The target is a DUF6881 domain-containing protein from Pseudomonadota.

Target sequence: MNFIRVNWKHDLPSEPTTIYSEVDDSGWELRKVEVFANGAMGYASKLKSAGGTGLSKEPLPSLNEIAIDPQFDPVVISPDDFERIWKTAAS

Starting nanobody, numbered sequentially along the chain: QVQLVESGGGLVQAGGSLRLSCVVSGSINSLDTFGWYRQAPGKQRELVAAIISDGTTKYVDSVKGRFTISKDNAKKTVYLQMNSLKPEDTADYFCNLLSFSRGLRLVWGQGTQVTVSS

Predicted structure:
Amino acid sequence: MNFIRVNWKHDLPSEPTTIYSEVDDSGWELRKVEVFANGAMGYASKLKSAGGTGLSKEPLPSLNEIAIDPQFDPVVISPDDFERIWKTAAS
Amino acid sequence: QVQLVESGGGLVQAGGSLRLSCVVSGSINSLDTFGWYRQAPGKQRELVAAIISDGTTKYVDSVKGRFTISKDNAKKTVYLQMNSLKPEDTADYFCNLLSFSRGLRLVWGQGTQVTVSS
């Protein structure tokens, strides 16, 4: 189980600028929070979703694979950091 | 959905050349990153070359000066030109795409075998 934050550098208003993912050992996304430049949030889990956000239908890339393009800045985060943003988005 | 299909692999003598192609079907974005990876028997898959969103190319040291990654956006095709091939280049070659549309995901092709005989 890994918790990941990806900062994404772009000027597209319709795409998130920060993506938080809870990922199982096989790379499958279990929960996700998307944060947009205007502060809006979407979230997804198997049970519920909002804001147009959905769980990946494919395993997520590793951090090294994401970081090949410097528009992405992936880091491992703590479970507590993920739970804080999850609670904010999904409450 | 995005799908990737590699072609151009085969058997070649050492010192020879091959050109691999990776045809992308479905929607792609100018911000997508493309890569070629290879996996020899009993080894882990390794990055060979990447072309990122701004056109910058990256290569593993063992192929620099011999391999060239390129793309043709109009044909939705990514190429790997492989020159001065060595037996050590023998592997399954896979293209991939880091897609960010509807979330970050890595899409893999099925692979194409390259065998370099001495």
């Amino acid at each position: 189980m890994n918790f990941i934050r990806v900062n994404w550098k772009h000027d597209l208003p319709s795409e998130p600028t920060t993506i938080y993912s809870e990922v199982d050992d096989s790379g499958w996304e279990l929960r996700k929070v998307e944060v947009f430049a205007n502060g809006a949030m979407g979230y997804a889990s198997k049970l519920k979703s909002a804001g147009g956000t959905g769980l990946s239908k494919e395993p997520l890339p590793s951090l090294n694979e994401i970081a090949i393009d410097p528009q992405f800045d992936p880091v491992v985060i703590s479970p507590d950091d993920f739970e804080r943003i999850w609670k904010t988005a999904a409450s | 959905q995005v799908q990737l299909v590699e072609s151009g692999g085969g058997l070649v003598q050492a010192g020879g050349s091959l050109r691999l192609s990776c045809v992308v079907s479905g929607s792609i974005n100018s911000l997508d990153t493309f890569g070629w990876y290879r996996q020899a028997p009993g080894k882990q898959r390794e990055l060979v070359a990447a072309i990122i969103s701004d056109g910058t190319t990256k290569y593993v040291d063992s192929v620099k000066g011999r391999f060239t990654i390129s793309k043709d956006n109009a044909k939705k095709t990514v190429y790997l030109q492989m020159n001065s091939l060595k037996p050590e280049d023998t592997a399954d070659y896979f293209c991939n795409l880091l897609s960010f549309s509807r979330g970050l995901r890595l899409v893999w092709g099925q692979g194409t075998q390259v065998t370099v005989s001495s």

All structures and binding changes here are computed predictions, not experimental observations.

## Candidate 1: L104I

If we introduce L104I into the nanobody's CDR3, should we expect it to improve?

Result: No, expect no meaningful change.

Leucine packs against the target's V6, I66 and F72, while isoleucine keeps V6 and trades the others for I19. The binder's R105 loses its salt bridge to target E58, but its R102 gains one to target E34, along with hydrogen bonds. These shifts may cancel. The starting design remains our template, the best so far, on which each candidate is built.

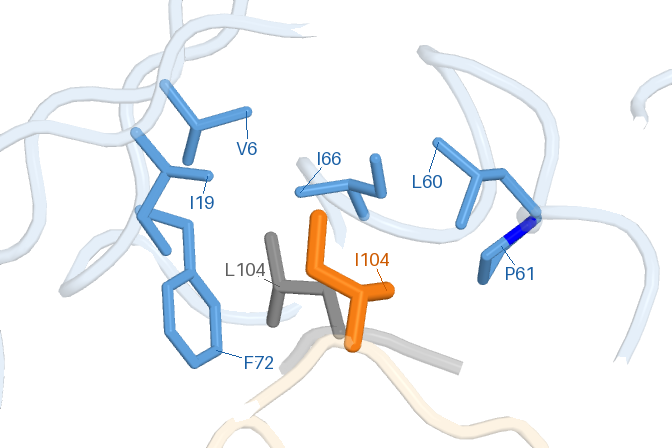
L104I near target V6, I19, I66 and F72, with the old side chain gray, the new one orange and target residues blue. The close-ups each come from a single predicted structure, whose polar contacts are dashed; the discussion ignores those that don't recur across predictions.

## Candidate 2: L106Q

Does L106Q, also in CDR3, reduce the binder's affinity for the target?

Result: No, predicted affinity stays about the same.

Leucine touches the target's P61 and E65, and the polar glutamine keeps only P61. Binder Y37 and S101 gain hydrogen bonds to target glutamates, perhaps offsetting contacts lost by binder T33 and L104. The template stays.

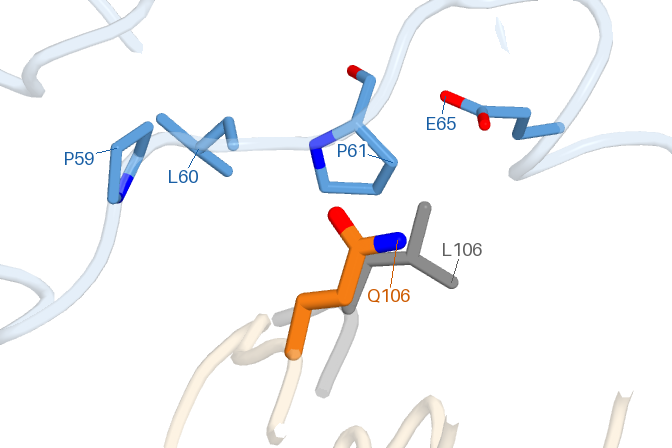
L106Q beside target P61 and E65.

## Candidate 3: L98S

What is your verdict on L98S in CDR3: a help, a hindrance, or neither?

Result: A predicted hindrance.

Leucine rests on the target's hydrophobic P61, I66 and F72. With serine, the complex cannot be placed reliably, so we have no new contacts to read. A small polar side chain probably leaves this patch poorly covered. We keep L98.

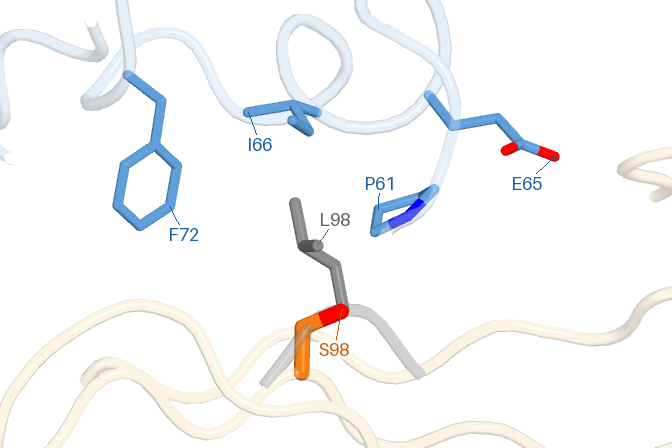
L98S with target P61, I66 and F72.

## Candidate 4: F100M

Should we expect F100M, in CDR3, to improve the binder?

Result: No, the prediction barely moves.

Methionine preserves phenylalanine's packing on target W8 and F72 and also reaches I19, though binder L104 and R105 lose contacts. A flexible hydrophobic chain seems an adequate substitute for the ring. The template is unchanged.

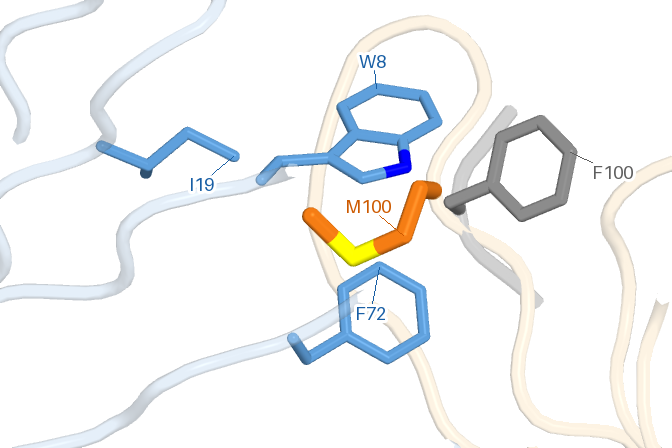
F100M among target W8, I19 and F72.

## Candidate 5: L106I

Does L106I weaken binding?

Result: No, it leaves modelled binding much as it is.

Isoleucine holds on to target P61 and lets go of E65. Binder F100 spreads onto target V6, I19 and I66, while binder L104 leaves V6 and F72, so hydrophobic packing appears merely redistributed. We keep the template.

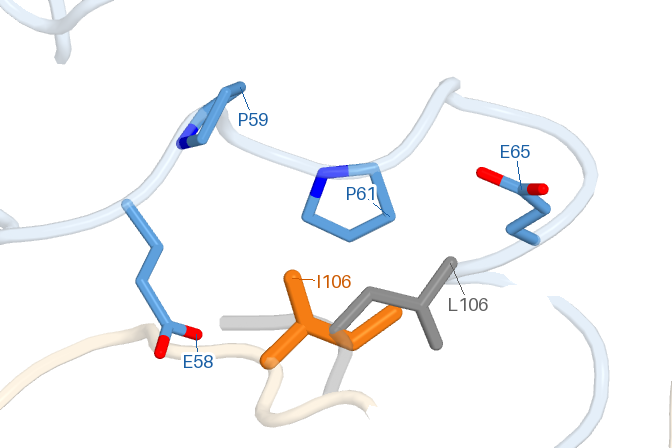
L106I next to target P61 and E65.

## Candidate 6: L106S

Is L106S a help, a hindrance, or neither?

Result: Neither, really, according to the prediction.

Even serine still touches target P61, though not E65, and binder F100 again gains packing as L104 loses some. Glutamine, isoleucine and serine all fare alike, suggesting that position 106 asks little of its side chain in this template. Leucine stays.

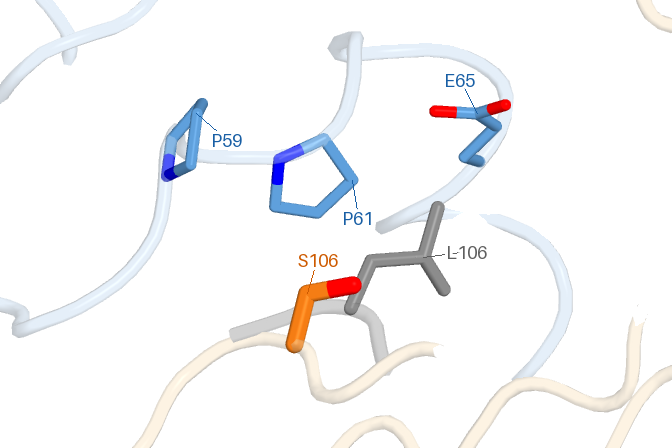
L106S near target P61 and E65.

## Candidate 7: F100Y

If we introduce F100Y, should the binder improve?

Result: Yes, a large improvement is expected.

Phenylalanine packs on the target's W8 and F72. Tyrosine keeps W8, exchanges F72 for P16 and I19, and hydrogen bonds to E34. Methionine also reaches I19 without benefit, so the likely advantage is a ring whose hydroxyl can meet a carboxylate. Although binder S53 loses its hydrogen bond to target Q71, this candidate becomes the template.

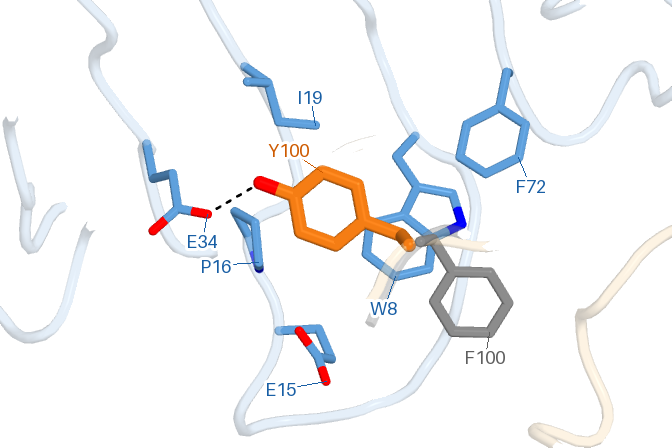
F100Y with target W8, P16, I19, E34 and F72.

## Candidate 8: T33V and L104R

Do T33V in CDR1 and L104R together reduce affinity?

Result: Yes, they reduce predicted affinity.

Valine still touches target D69 but lacks the hydroxyl for threonine's hydrogen bond. Arginine finds no stable partner, whereas leucine packs on target V6, I66 and F72, and the whole binder shifts. Either the lost bond or a charge at a hydrophobic patch could be responsible. Neither replacement is kept.

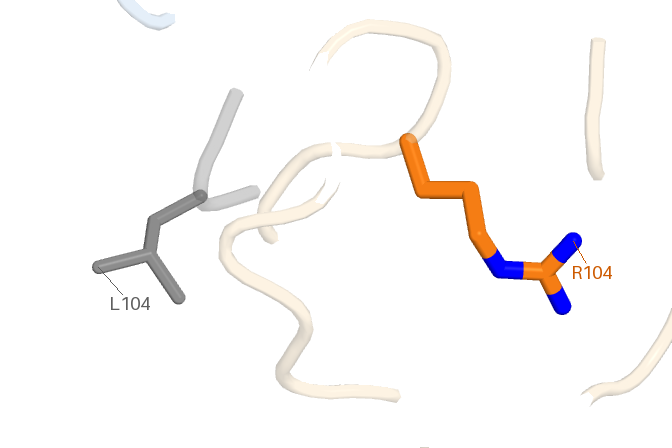
L104R, with the old binder overlaid on the new pose and no target residue close enough to draw.

## Candidate 9: S53T

How would you judge S53T in CDR2: help, hindrance, or neither?

Result: A hindrance, the model predicts.

Serine hydrogen bonds to target D69 through both backbone and side chain, but threonine retains only the backbone bond. Its extra methyl group may keep the hydroxyl from turning toward the carboxylate. S53 stays.

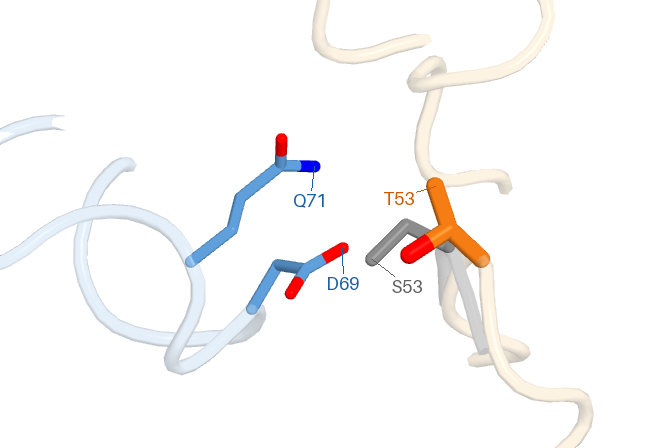
S53T beside target D69 and Q71.

## Candidate 10: L31N

Should we expect a better binder from L31N in CDR1?

Result: No, expect a decline.

Asparagine preserves the backbone hydrogen bond to target Q71 and even adds contact with W8. However, binder L104 loses target V6, and binder R105 loses its salt bridge to E58. Those losses may matter, or a polar amide may be a poor partner for tryptophan. The template stands.

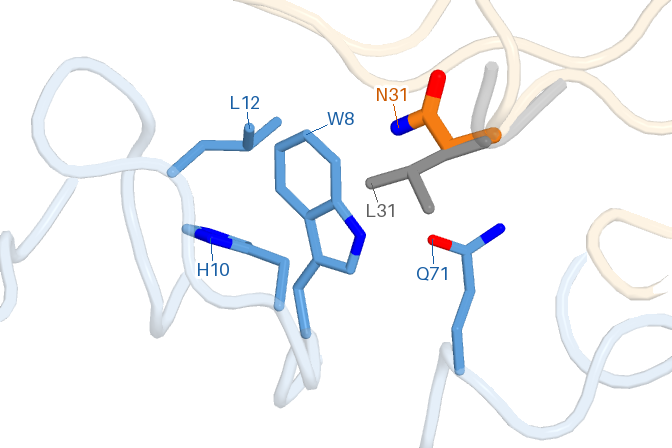
L31N near target W8, L12 and Q71.

## Candidate 11: L104I

With Y100 now in the template, does L104I reduce affinity?

Result: Yes, predicted affinity falls sharply.

Of leucine's target partners V6, I66 and F72, isoleucine keeps only F72. Binder Y100 also loses its packing on P16 and its hydrogen bond to E34, and new hydrogen bonds elsewhere apparently cannot compensate. This replacement is neutral alongside F100, so its cost here may come from disturbing the tyrosine. We keep L104.

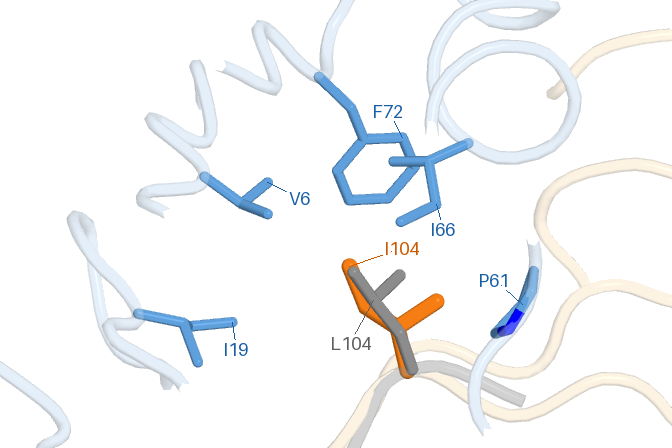
L104I among target V6, I66 and F72.

## Candidate 12: S30I and L106Q

What is your verdict on S30I in CDR1 combined with L106Q?

Result: A large hindrance is predicted.

Neither serine nor isoleucine at position 30 has a lasting target contact, and glutamine again keeps target P61 but loses E65. Despite gains elsewhere, binder L98 comes off target I66, and binder L104 off V6 and F72. L106Q alone is neutral in the earlier template, but we cannot tell whether S30I or the new context is to blame. Both replacements are dropped.

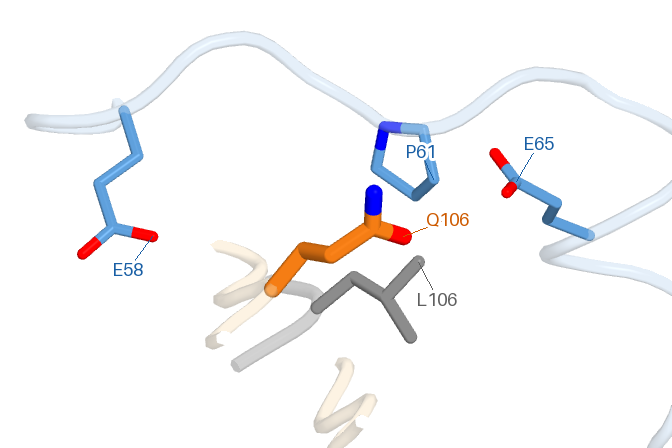
L106Q with target E58, P61 and E65.

## Candidate 13: L31F and R105H

If we introduce L31F together with R105H in CDR3, should we expect improvement?

Result: Yes, improvement is expected.

Phenylalanine keeps the backbone bond to target Q71 and adds packing on W8 and L12, a natural setting for an aromatic ring. Histidine packs against target E58 in place of arginine's salt bridge. Binder L98 and L104 gain contact with target P61, while binder R102 comes close to the like-charged target K57. We cannot yet divide the credit, and both replacements enter the template.

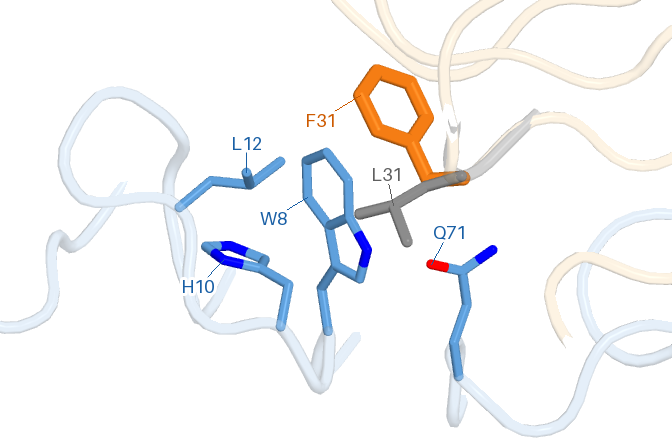
L31F beside target W8, L12 and Q71.

## Candidate 14: F31M

Does F31M lower affinity for the target?

Result: Yes, it greatly lowers modelled affinity.

Methionine retains the backbone bond to target Q71 but loses the packing on W8 and L12, and binder L104 slips off target P61. Because position 31 changes alone, we can infer that the ring matters in this template and that hydrophobicity is not enough. F31 stays.

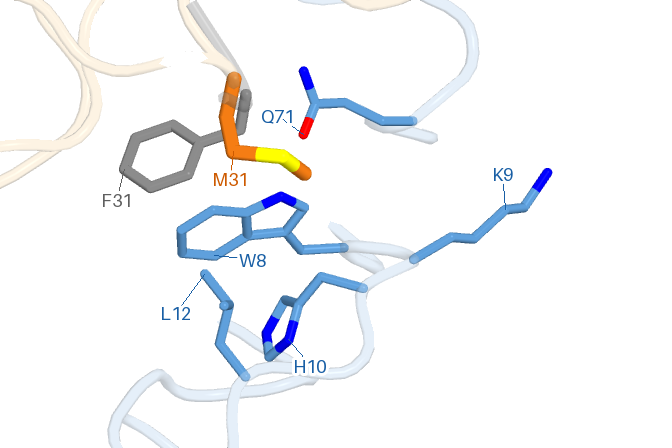
F31M near target W8, L12 and Q71.

## Candidate 15: Y100H and L104K

Are Y100H and L104K together a help, a hindrance, or neither?

Result: A severe hindrance, by the prediction.

In the template, Y100 engages target W8, P16, I19 and E34, while L104 covers target V6, P61, I66 and F72. The candidate yields no trustworthy arrangement of the complex. Histidine may be too short to reach E34, and lysine brings charge to a hydrophobic surface, but their effects cannot be separated. We keep the template.

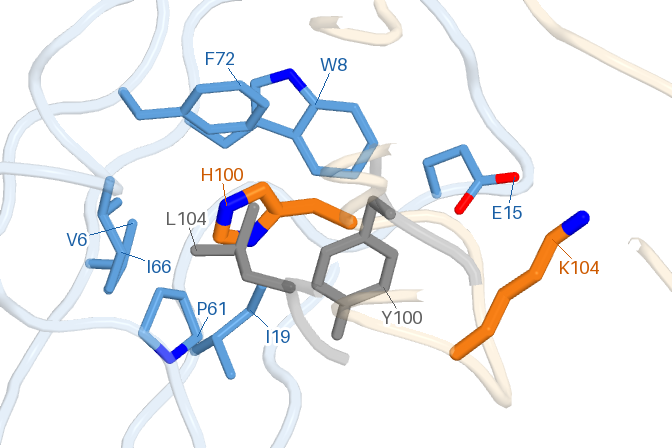
Y100H and L104K with target V6, W8, I19, I66 and F72.

## Candidate 16: R102G

Should we expect R102G, in CDR3, to improve the binder?

Result: Yes, expect an improvement.

Arginine makes a backbone hydrogen bond to target K32 and touches G54, but its positive charge lies near the target's K57. Glycine gives up the G54 contact and keeps the backbone bond, so relief of repulsion is a plausible explanation. G102 joins the template.

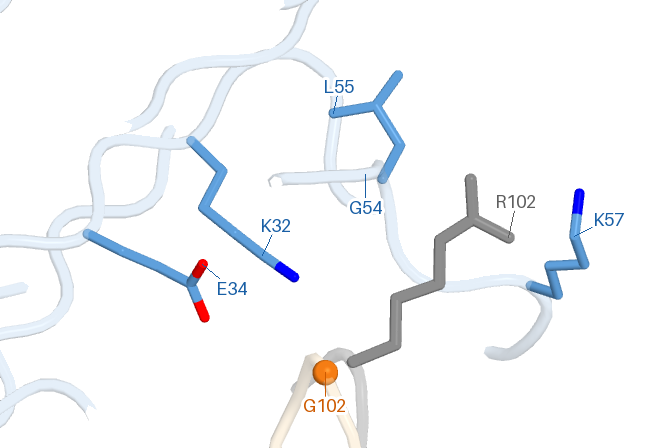
R102G near target K32, G54 and K57.

## Candidate 17: I52V

Does I52V in CDR2 reduce affinity?

Result: No, predicted affinity is essentially unchanged.

Isoleucine packs on target I68, D69 and P70. The shorter valine loses only P70, which suggests that this contact contributes little. The template keeps I52.

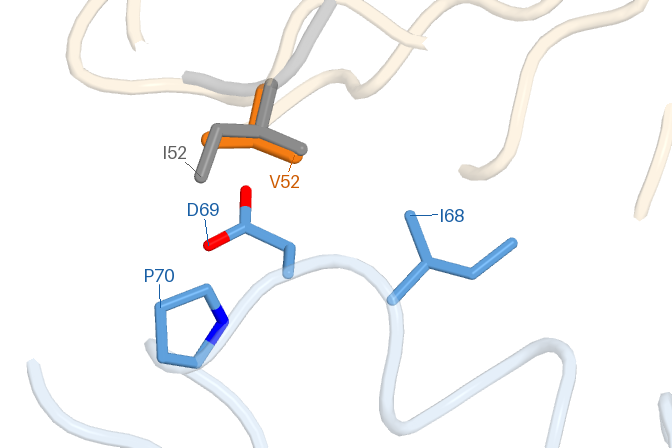
I52V with target I68, D69 and P70.

## What the target wants

The best design is candidate 16, carrying L31F, F100Y, R102G and R105H. It is predicted to bind far better than the starting nanobody, with a confidently modelled interface.

Final sequence: QVQLVESGGGLVQAGGSLRLSCVVSGSINSFDTFGWYRQAPGKQRELVAAIISDGTTKYVDSVKGRFTISKDNAKKTVYLQMNSLKPEDTADYFCNLLSYSGGLHLVWGQGTQVTVSS

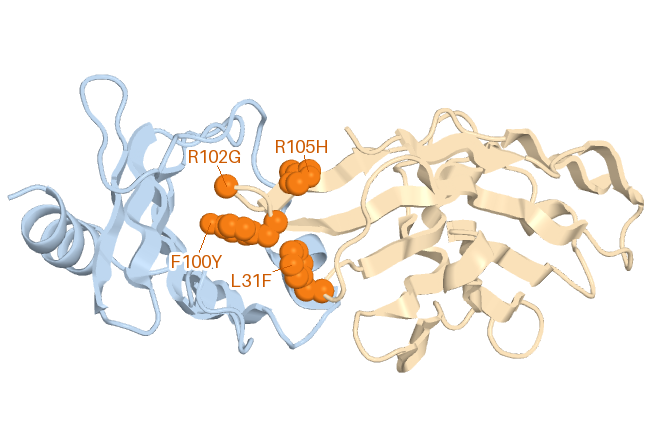
The final complex, with the target pale blue, the binder pale orange and side chains that differ from the start as orange spheres.

The predictions favor leucines at binder positions 98 and 104, covering the target's hydrophobic surface around P61, I66 and F72. They favor tyrosine at binder position 100, packing on target W8, P16 and I19 while bonding to E34, and phenylalanine at 31, against target W8 and L12. Glycine suits binder position 102, near the target's positive K57.

Around target I68 and D69, the favored design keeps binder T33, S53 and K58 for hydrogen bonds, and L47 and I52 for packing, though L47 and K58 are untested. Binder position 52 also accepts valine, and 106 tolerates varied side chains in the starting design. The salt bridge from binder position 105 appears dispensable, although histidine is never tested alone.

The predictions argue against serine at binder position 98, threonine at 53, asparagine or methionine at 31, and isoleucine at 104 once Y100 is present. Positive charge at 104 also looks unfavorable, though that evidence comes only from paired replacements.